The target is a DUF5405 domain-containing protein from Buttiauxella.

Target sequence: MSNRRIIVKNWYAVSKLNGSFVLADVKHDKDTGAVSYPTVAIYSSELKLISDLINLMVKRAIFLKRVNNANELLKEINHCGELCQTAMNKINNIEG

Starting nanobody (VHH), numbered sequentially along the chain: EVQLVESGGGLVQAGGSLRLSCVASGISYDFEVAAWYRQPPGNERDWVATILDDVLYYADSVKGRFTVSRDNAKNTLYLQMNSLEPEDTATYYCWDDIDDIWGQGTLVTVSS

Computed backbone of the complex, before any changes:
């Protein structure tokens, strides 16, 4: 069985393949309903993945105007960290 | 083995409502990325609606009339269909991304 993808918000997906961590975008085709996961990056370590993923999610939240001040930024960083922890727990449970 | 089973299809008059269910069996997991498709008689399968994490997408032809939702405590995906039209006649299928699997379909017939 291929590695299970773990969705992080509706924006990103993470998986583990052959000891590496794969970060992918989540794309939805509005005409066909197709969902695809083009690879963004592959990491040799969990720490590098989590670091980049938090940064990407926070930057996107700011771009989308979901974060507009420092208090909201701190809350978003904490939330993204929780999402990453949940995703890594799911990936590690697949491996055991 | 994971299986998806659709139910709730049937004959309904135009303007009526119907609620389809799709139950996942075989393993306990949450629907994260899942969709409804339909195949009208003699035609190709068309996309209807998608739930992607907590975001909902709808084909233009069903916007405002259909609602996709889920109840993860019951491992069930729903499609609420309101204001049904004869053009909505089709076999409706649910799809789940985790195992890339389809259900067997449930027939909806909308009469004039």
């Amino acid at each position: 069985m291929s590695n299970r993808r773990i969705i992080v918000k509706n924006w990103y997906a993470v998986s583990k393949l052959n000891g590496s961590f794969v970060l992918a975008d989540v794309k939805h085709d509005k005409d066909t309903g197709a969902v695809s996961y083009p690879t963004v990056a592959i990491y040799s370590s969990e720490l590098k993945l989590i670091s980049d993923l938090i940064n990407l999610m926070v930057k996107r939240a700011i771009f989308l105007k979901r974060v507009n001040n420092a208090n909201e930024l701190l809350k978003e960083i904490n939330h993204c960290g929780e999402l990453c922890q949940t995703a890594m727990n799911k990936i590690n449970n697949i491996e055991g | 083995e994971v299986q998806l089973v659709e139910s709730g299809g049937g004959l309904v008059q135009a303007g009526g409502s119907l609620r389809l269910s799709c139950v996942a069996s075989g393993i306990s997991y949450d629907f994260e990325v899942a969709a409804w498709y339909r195949q009208p008689p003699g035609n190709e399968r068309d996309w209807v609606a998608t739930i992607l994490d907590d975001v909902l997408y709808y084909a233009d032809s069903v916007k405002g009339r259909f609602t996709v939702s889920r109840d993860n405590a019951k491992n069930t995906l729903y499609l609420q269909m309101n204001s049904l039209e004869p053009e909505d006649t089709a076999t409706y299928y649910c799809w789940d991304d985790i195992d890339d699997i389809w259900g067997q379909g449930t027939l909806v017939t909308v009469s004039s």

All structures and binding effects described here are computed predictions, not measurements.

## Round 1: T50Y

Placing tyrosine at this CDR2 position is predicted to diminish binding greatly. In the starting design, binder Thr50 lies against target His28 and forms a hydrogen bond with it. With tyrosine there, the nanobody cannot be placed reliably on the target, perhaps because the ring needs more room than the site offers. The starting design remains the incumbent.

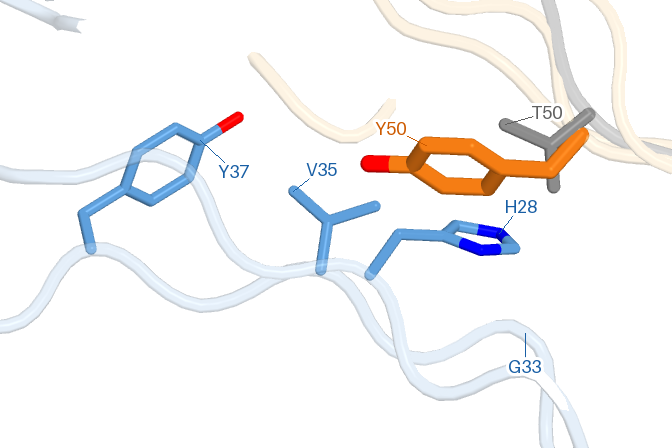
T50Y is overlaid on the earlier pose, with the old side chain in gray, the new one in orange and target His28, Gly33, Val35 and Tyr37 in blue. Only one of the repeated predictions is pictured each time, with dashes for its possible hydrogen bonds; the text follows the consensus of the predictions, so the two can differ.

## Round 2: D97N

D97N, in CDR3, is predicted to be tolerated, with no clear gain or loss. Binder Asp97 forms a salt bridge with target Arg5, and both touches and hydrogen-bonds to target Tyr37. Neutral asparagine gives up the salt bridge, keeps the tyrosine contacts and reaches target Val35. Elsewhere, binder Ile98 gains target Ile7 and binder Asp99 pairs with target Arg4, while binder Trp95 leaves Val35. These shifts may cancel out, and the replacement is not kept.

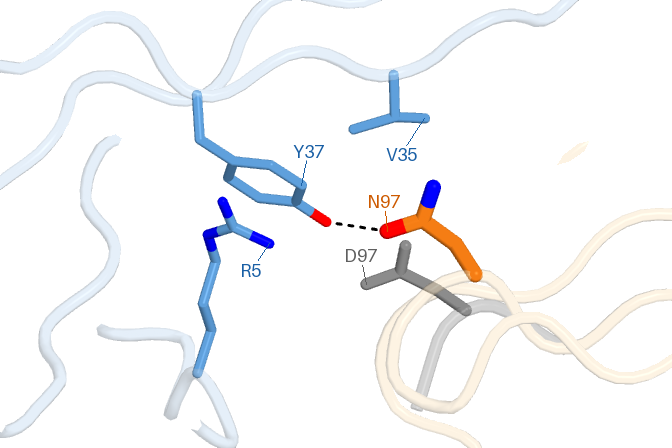
D97N is shown with target Arg5, Val35 and Tyr37.

## Round 3: D97S

With serine at the same position, predicted affinity is higher. Binder Ser97 also lacks the salt bridge, but it keeps the hydrogen bond to target Tyr37 and rests against target Val35. Binder Asp53 now hydrogen-bonds to the backbone of target Asn10, binder Tyr57 meets target Lys30, and binder Ile98 meets target Ile7. A shorter side chain may let the surrounding loops settle closer. This variant becomes the incumbent.

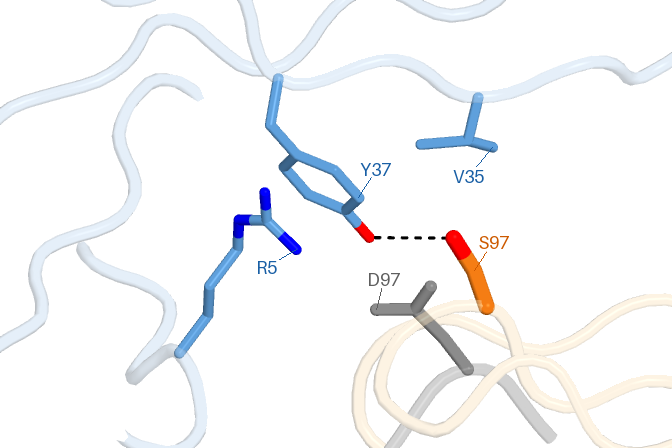
D97S appears beside target Arg5, Val35 and Tyr37.

## Round 4: L52W

The CDR2 variant L52W is predicted to bind far worse than the incumbent. Binder Leu52 nestles among target Asn10, Val26 and His28, whereas the tryptophan variant has no dependable modelled complex. A broad, rigid indole is probably too large for a space that suits leucine. Leu52 stays.

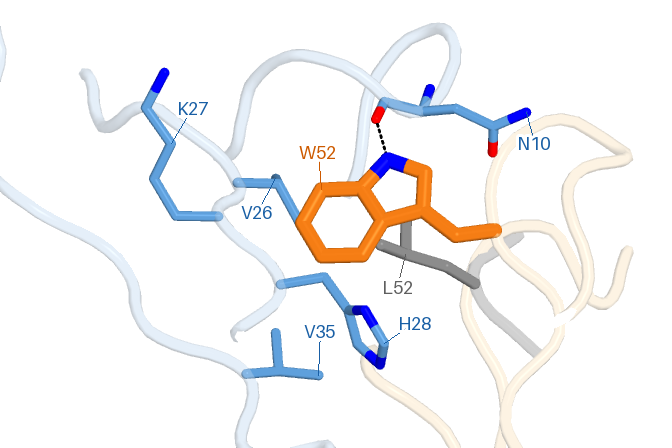
L52W is drawn with target Asn10, Val26, Lys27, His28 and Val35.

## Round 5: Y29N+D53N+Y57G

Together, these replacements in CDR1 and CDR2 are predicted to be severely damaging. In the incumbent, Tyr29 only grazes target Arg4, Asp53 hydrogen-bonds to the backbone of target Asn10, and Tyr57 covers target His28 and Lys30. The variant finds no convincing binding position. Loss of the Tyr57 ring is a plausible cause, since glycine has no side chain to take its place, but the three effects cannot be separated. None is carried forward.

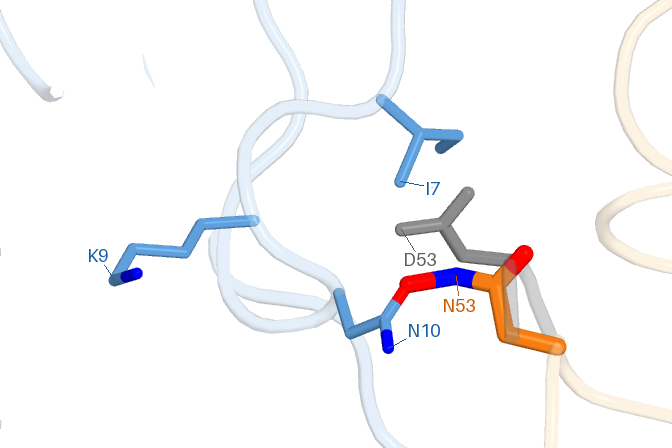
D53N is shown near target Ile7, Lys9 and Asn10.

## Round 6: I98W

Predicted affinity is lower when CDR3 carries I98W. Binder Ile98 touches both Arg4 and Ile7 of the target, while tryptophan keeps only Arg4. The lost hydrophobic contact between the two isoleucines may explain the decline: a bigger side chain does not necessarily reach more of its partner. The incumbent stands.

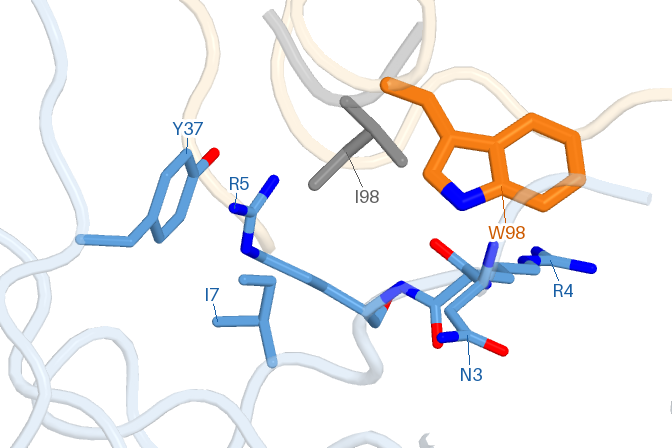
I98W appears with target Asn3, Arg4, Arg5, Ile7 and Tyr37.

## Round 7: D30L

D30L, in CDR1, leaves predicted affinity about the same. Binder Asp30 makes only glancing contact with target Arg4, and leucine merely brushes target Arg4 and Lys90. This side chain seems peripheral enough that exchanging a charge for a hydrophobic group matters little. The incumbent keeps Asp30.

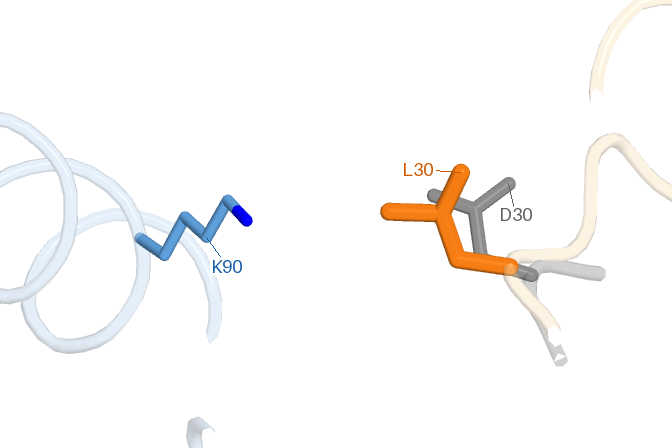
D30L is drawn alongside target Lys90.

## Round 8: V33A

Trimming this CDR1 valine to alanine is predicted to be tolerated, with binding essentially unchanged. Binder Val33 sits against target Ile7 and Val35, both on strands, and alanine reaches only Ile7. Meanwhile binder Ile98 picks up target Arg5, which may offset the loss. The replacement is not adopted.

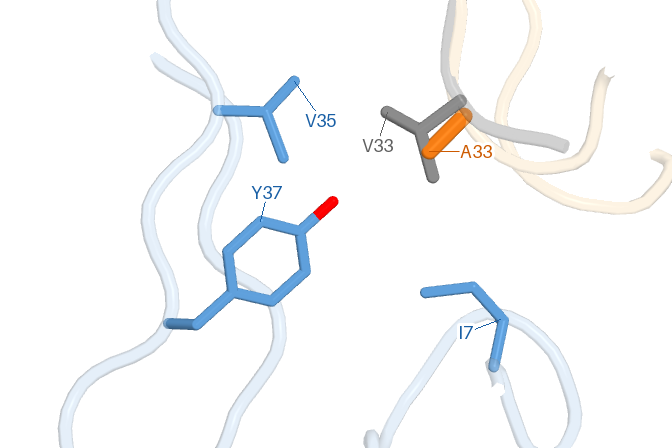
V33A is shown with target Ile7, Val35 and Tyr37.

## Round 9: T50E

Glutamate at CDR2 position 50 gives a much lower predicted affinity. The incumbent's Thr50 hydrogen-bonds to target His28, but no trustworthy arrangement emerges for the variant. Glutamate and tyrosine differ chemically, yet both are longer than threonine, so their shared outcome suggests limited space beside the histidine. Burying a charge could add to the cost here. Thr50 is retained.

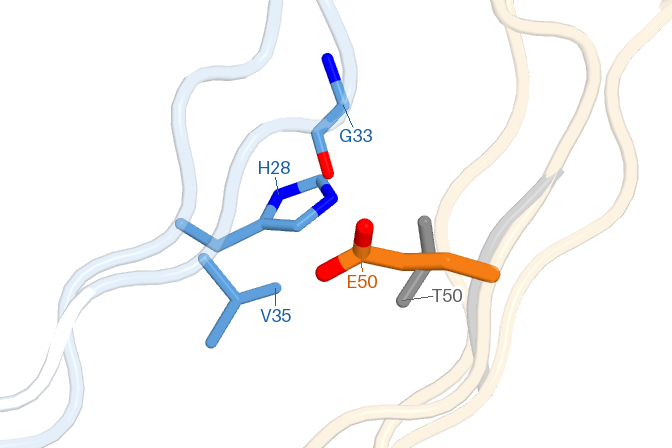
T50E is superimposed on the earlier pose beside target His28, Gly33 and Val35.

## Round 10: D30L+L52A+S97Y

This combination, spanning all three CDRs, is predicted to diminish binding sharply. The modelled complex is too uncertain to show new contacts. Since D30L alone has little effect, suspicion falls on the other two replacements. Alanine would remove much of binder Leu52's contact with target Asn10, Val26 and His28, and tyrosine could crowd target Val35 and Tyr37 where binder Ser97 fits. The incumbent is unchanged.

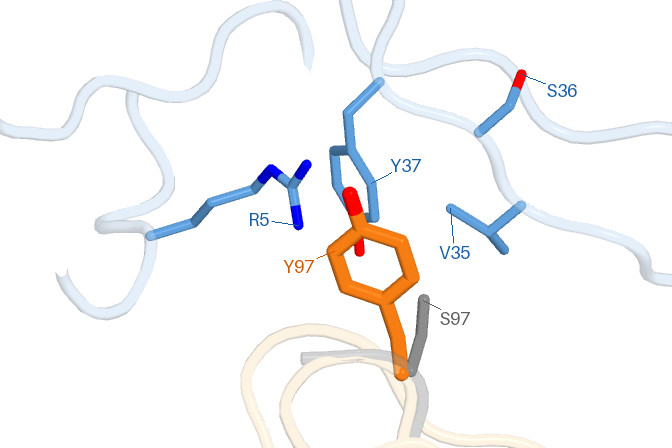
S97Y is laid onto the earlier pose with target Arg5, Val35, Ser36 and Tyr37.

## Round 11: L52F+S97I+I98Y

A nanobody with these CDR2 and CDR3 replacements is predicted to bind much worse, and its placement on the target is unresolved. Each replacement enlarges a side chain already in contact with the target. Isoleucine also lacks the hydroxyl that binder Ser97 can offer to target Tyr37. Crowding is a reasonable inference, though no single replacement can be blamed. All three are dropped.

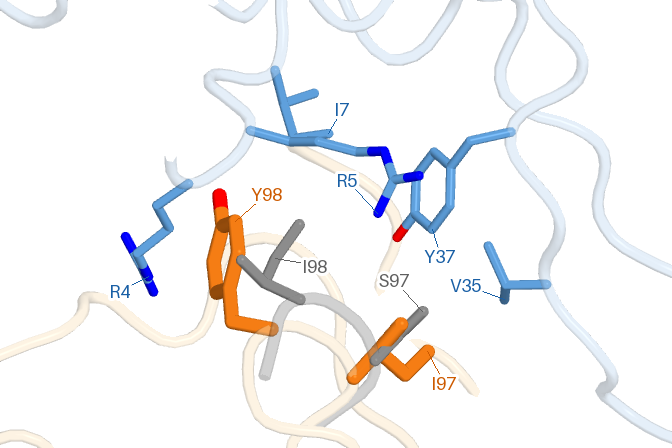
S97I+I98Y is overlaid on the earlier pose with target Arg4, Arg5, Ile7, Val35 and Tyr37.

## Round 12: Y29F+L52I+S97G

These replacements, one in each CDR, are together predicted to boost binding. Binder Phe29 skims target Arg4 as tyrosine does, and binder Ile52 keeps leucine's partners, target Asn10, Val26 and His28. Binder Gly97 gives up target Val35 but hydrogen-bonds to target Tyr37 through its backbone, so that interaction needs no side chain. Binder Asp53 loses its hydrogen bond to target Asn10 and gains contact with target Lys9.

Glycine's flexibility or isoleucine's different branching may improve the fit, but the contacts do not single out a cause. All three replacements enter the new incumbent.

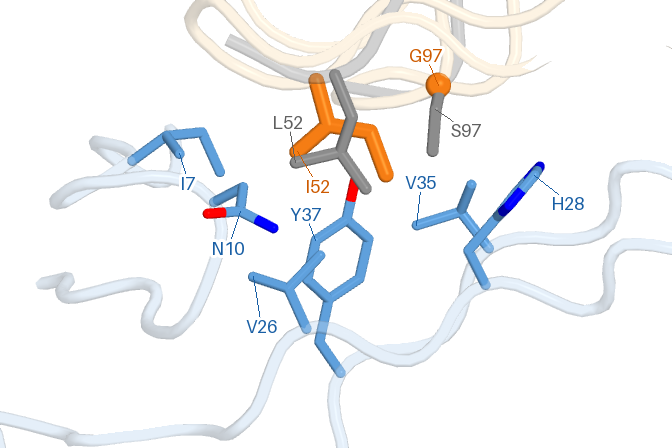
L52I+S97G is shown with target Ile7, Asn10, Val26, His28, Val35 and Tyr37.

## Round 13: I52Y+D53I+D96E

Predicted affinity is far lower with this set of CDR2 and CDR3 replacements, and no reliable complex results. Tyrosine puts an aromatic ring at binder position 52, as in rounds 4 and 11. Isoleucine replaces polar Asp53 beside target Lys9 and Asn10. Glutamate keeps the charge of binder Asp96, but its extra length could disturb that residue's salt bridge with target Arg4. Any of these may contribute, and the incumbent holds.

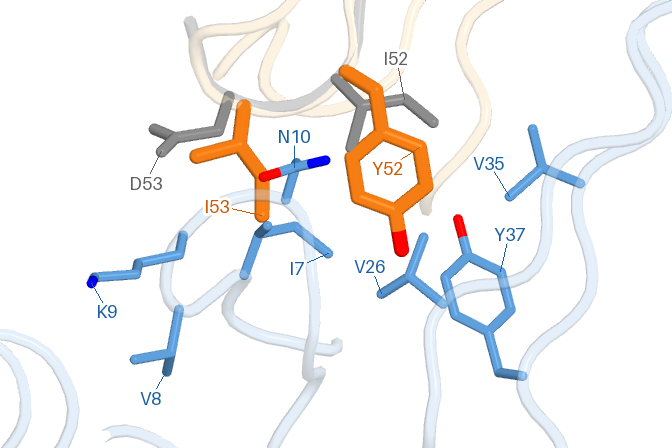
I52Y+D53I is placed on the earlier pose among target residues including Lys9, Asn10 and Val26.

## Round 14: D53G+G97D+I98L

These three replacements in CDR2 and CDR3 are predicted to be damaging. Binder Gly53 loses steady contact with target Lys9 and Asn10. Binder Leu98 only brushes target Asn3 and Arg4, whereas isoleucine lies against Arg4, Arg5 and Ile7. The salt bridge from binder Asp99 to target Arg4 disappears, as does packing between the binder's framework Tyr37 and target Gly33.

Binder Asp97 restores the salt bridge to target Arg5, and binder Ile52 gains target Val35, but these gains apparently do not cover the losses. The variant is set aside.

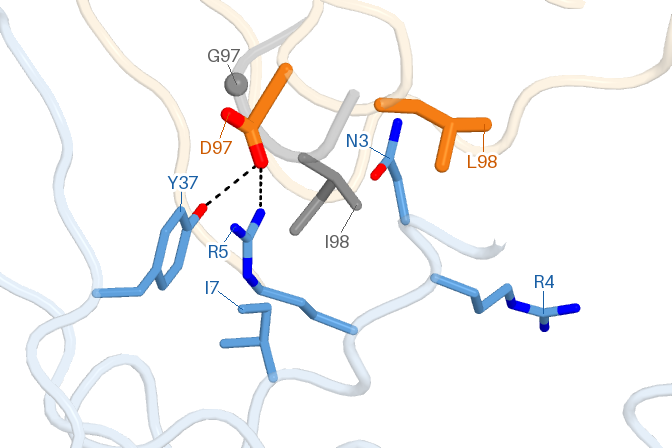
G97D+I98L appears with target Asn3, Arg4, Arg5, Ile7 and Tyr37.

## Round 15: W95Q

W95Q, in CDR3, is predicted to be advantageous. Binder Trp95 leans on target Val35, while glutamine makes no lasting contact with the target, so the contacts do not explain the improvement. One possibility is that removing a bulky ring lets CDR3 sit more comfortably. The Gln95 variant becomes the incumbent.

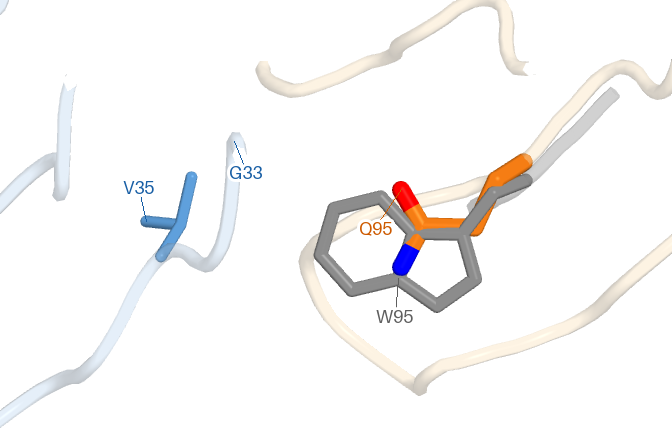
W95Q is drawn with target Gly33 and Val35.

## Round 16: D99F

With phenylalanine at CDR3 position 99, the nanobody is predicted to bind far worse. Binder Asp99 forms a salt bridge with target Arg4, whereas the uncharged ring only grazes target Ser2. Arg4 also loses its packing with binder Phe29, its hydrogen bond to the backbone of binder Asp30 and its salt bridge with binder Asp96. Asp99 therefore seems to hold the arginine where several other residues can reach it. The incumbent keeps Asp99.

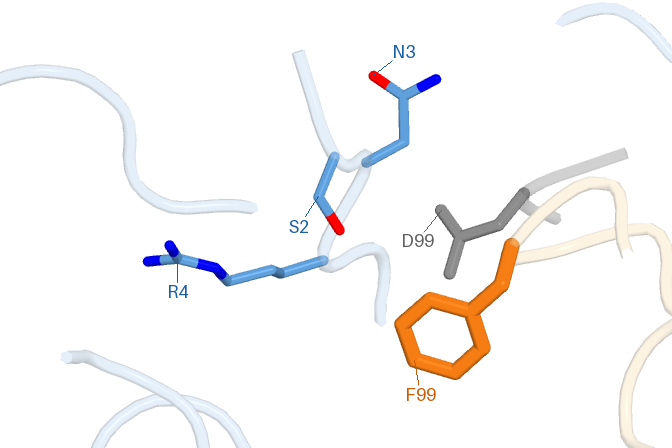
D99F is shown beside target Ser2, Asn3 and Arg4.

## The resulting design

The best design is the incumbent from round 15, which carries Y29F+L52I+W95Q+D97G relative to the start and is predicted to bind far better than the starting nanobody.

Final sequence: EVQLVESGGGLVQAGGSLRLSCVASGISFDFEVAAWYRQPPGNERDWVATIIDDVLYYADSVKGRFTVSRDNAKNTLYLQMNSLEPEDTATYYCQDGIDDIWGQGTLVTVSS

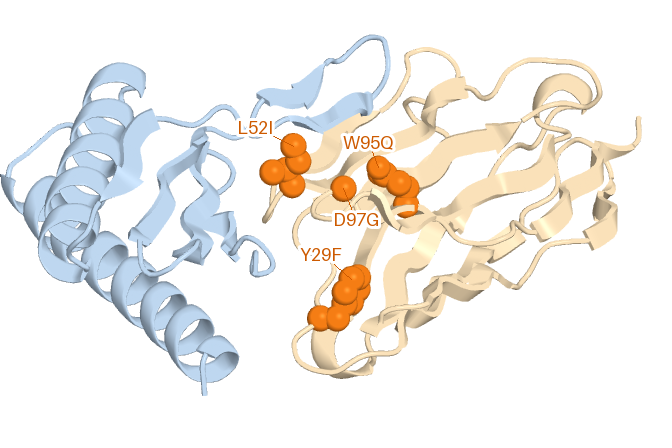
The whole final complex shows the target in pale blue and the binder in pale orange, with side chains that differ from the start as orange spheres.

## What this target wants from a binder

Around target Asn10, Val26 and His28, the predictions favor a closely fitted CDR2: small, polar Thr50 and a medium aliphatic residue, isoleucine or leucine, at 52. Longer side chains at 50 and tryptophan at 52 are best avoided, and combinations with alanine or other aromatics at 52 also fare badly. Binder Asp53, Val55 and Tyr57 border this patch, while framework Tyr37 and Trp47 meet target Thr32 and Gly33, though none of these five is tested alone.

Near target Arg4, the predictions favor negative charge from binder Asp96 and Asp99, with the direct evidence coming from Asp99. Isoleucine is preferred at binder position 98, where it reaches target Ile7 and tryptophan does not. Position 97 does best with serine or, in combination, glycine, keeping the hydrogen bond to target Tyr37 while forgoing the salt bridge to target Arg5.

Binder positions 30 and 33 tolerate the replacements tried, and glutamine is favored over tryptophan at 95. Overall, the predictions favor compact side chains and an intact acidic cluster around target Arg4, with no added aromatic bulk in the contact surface.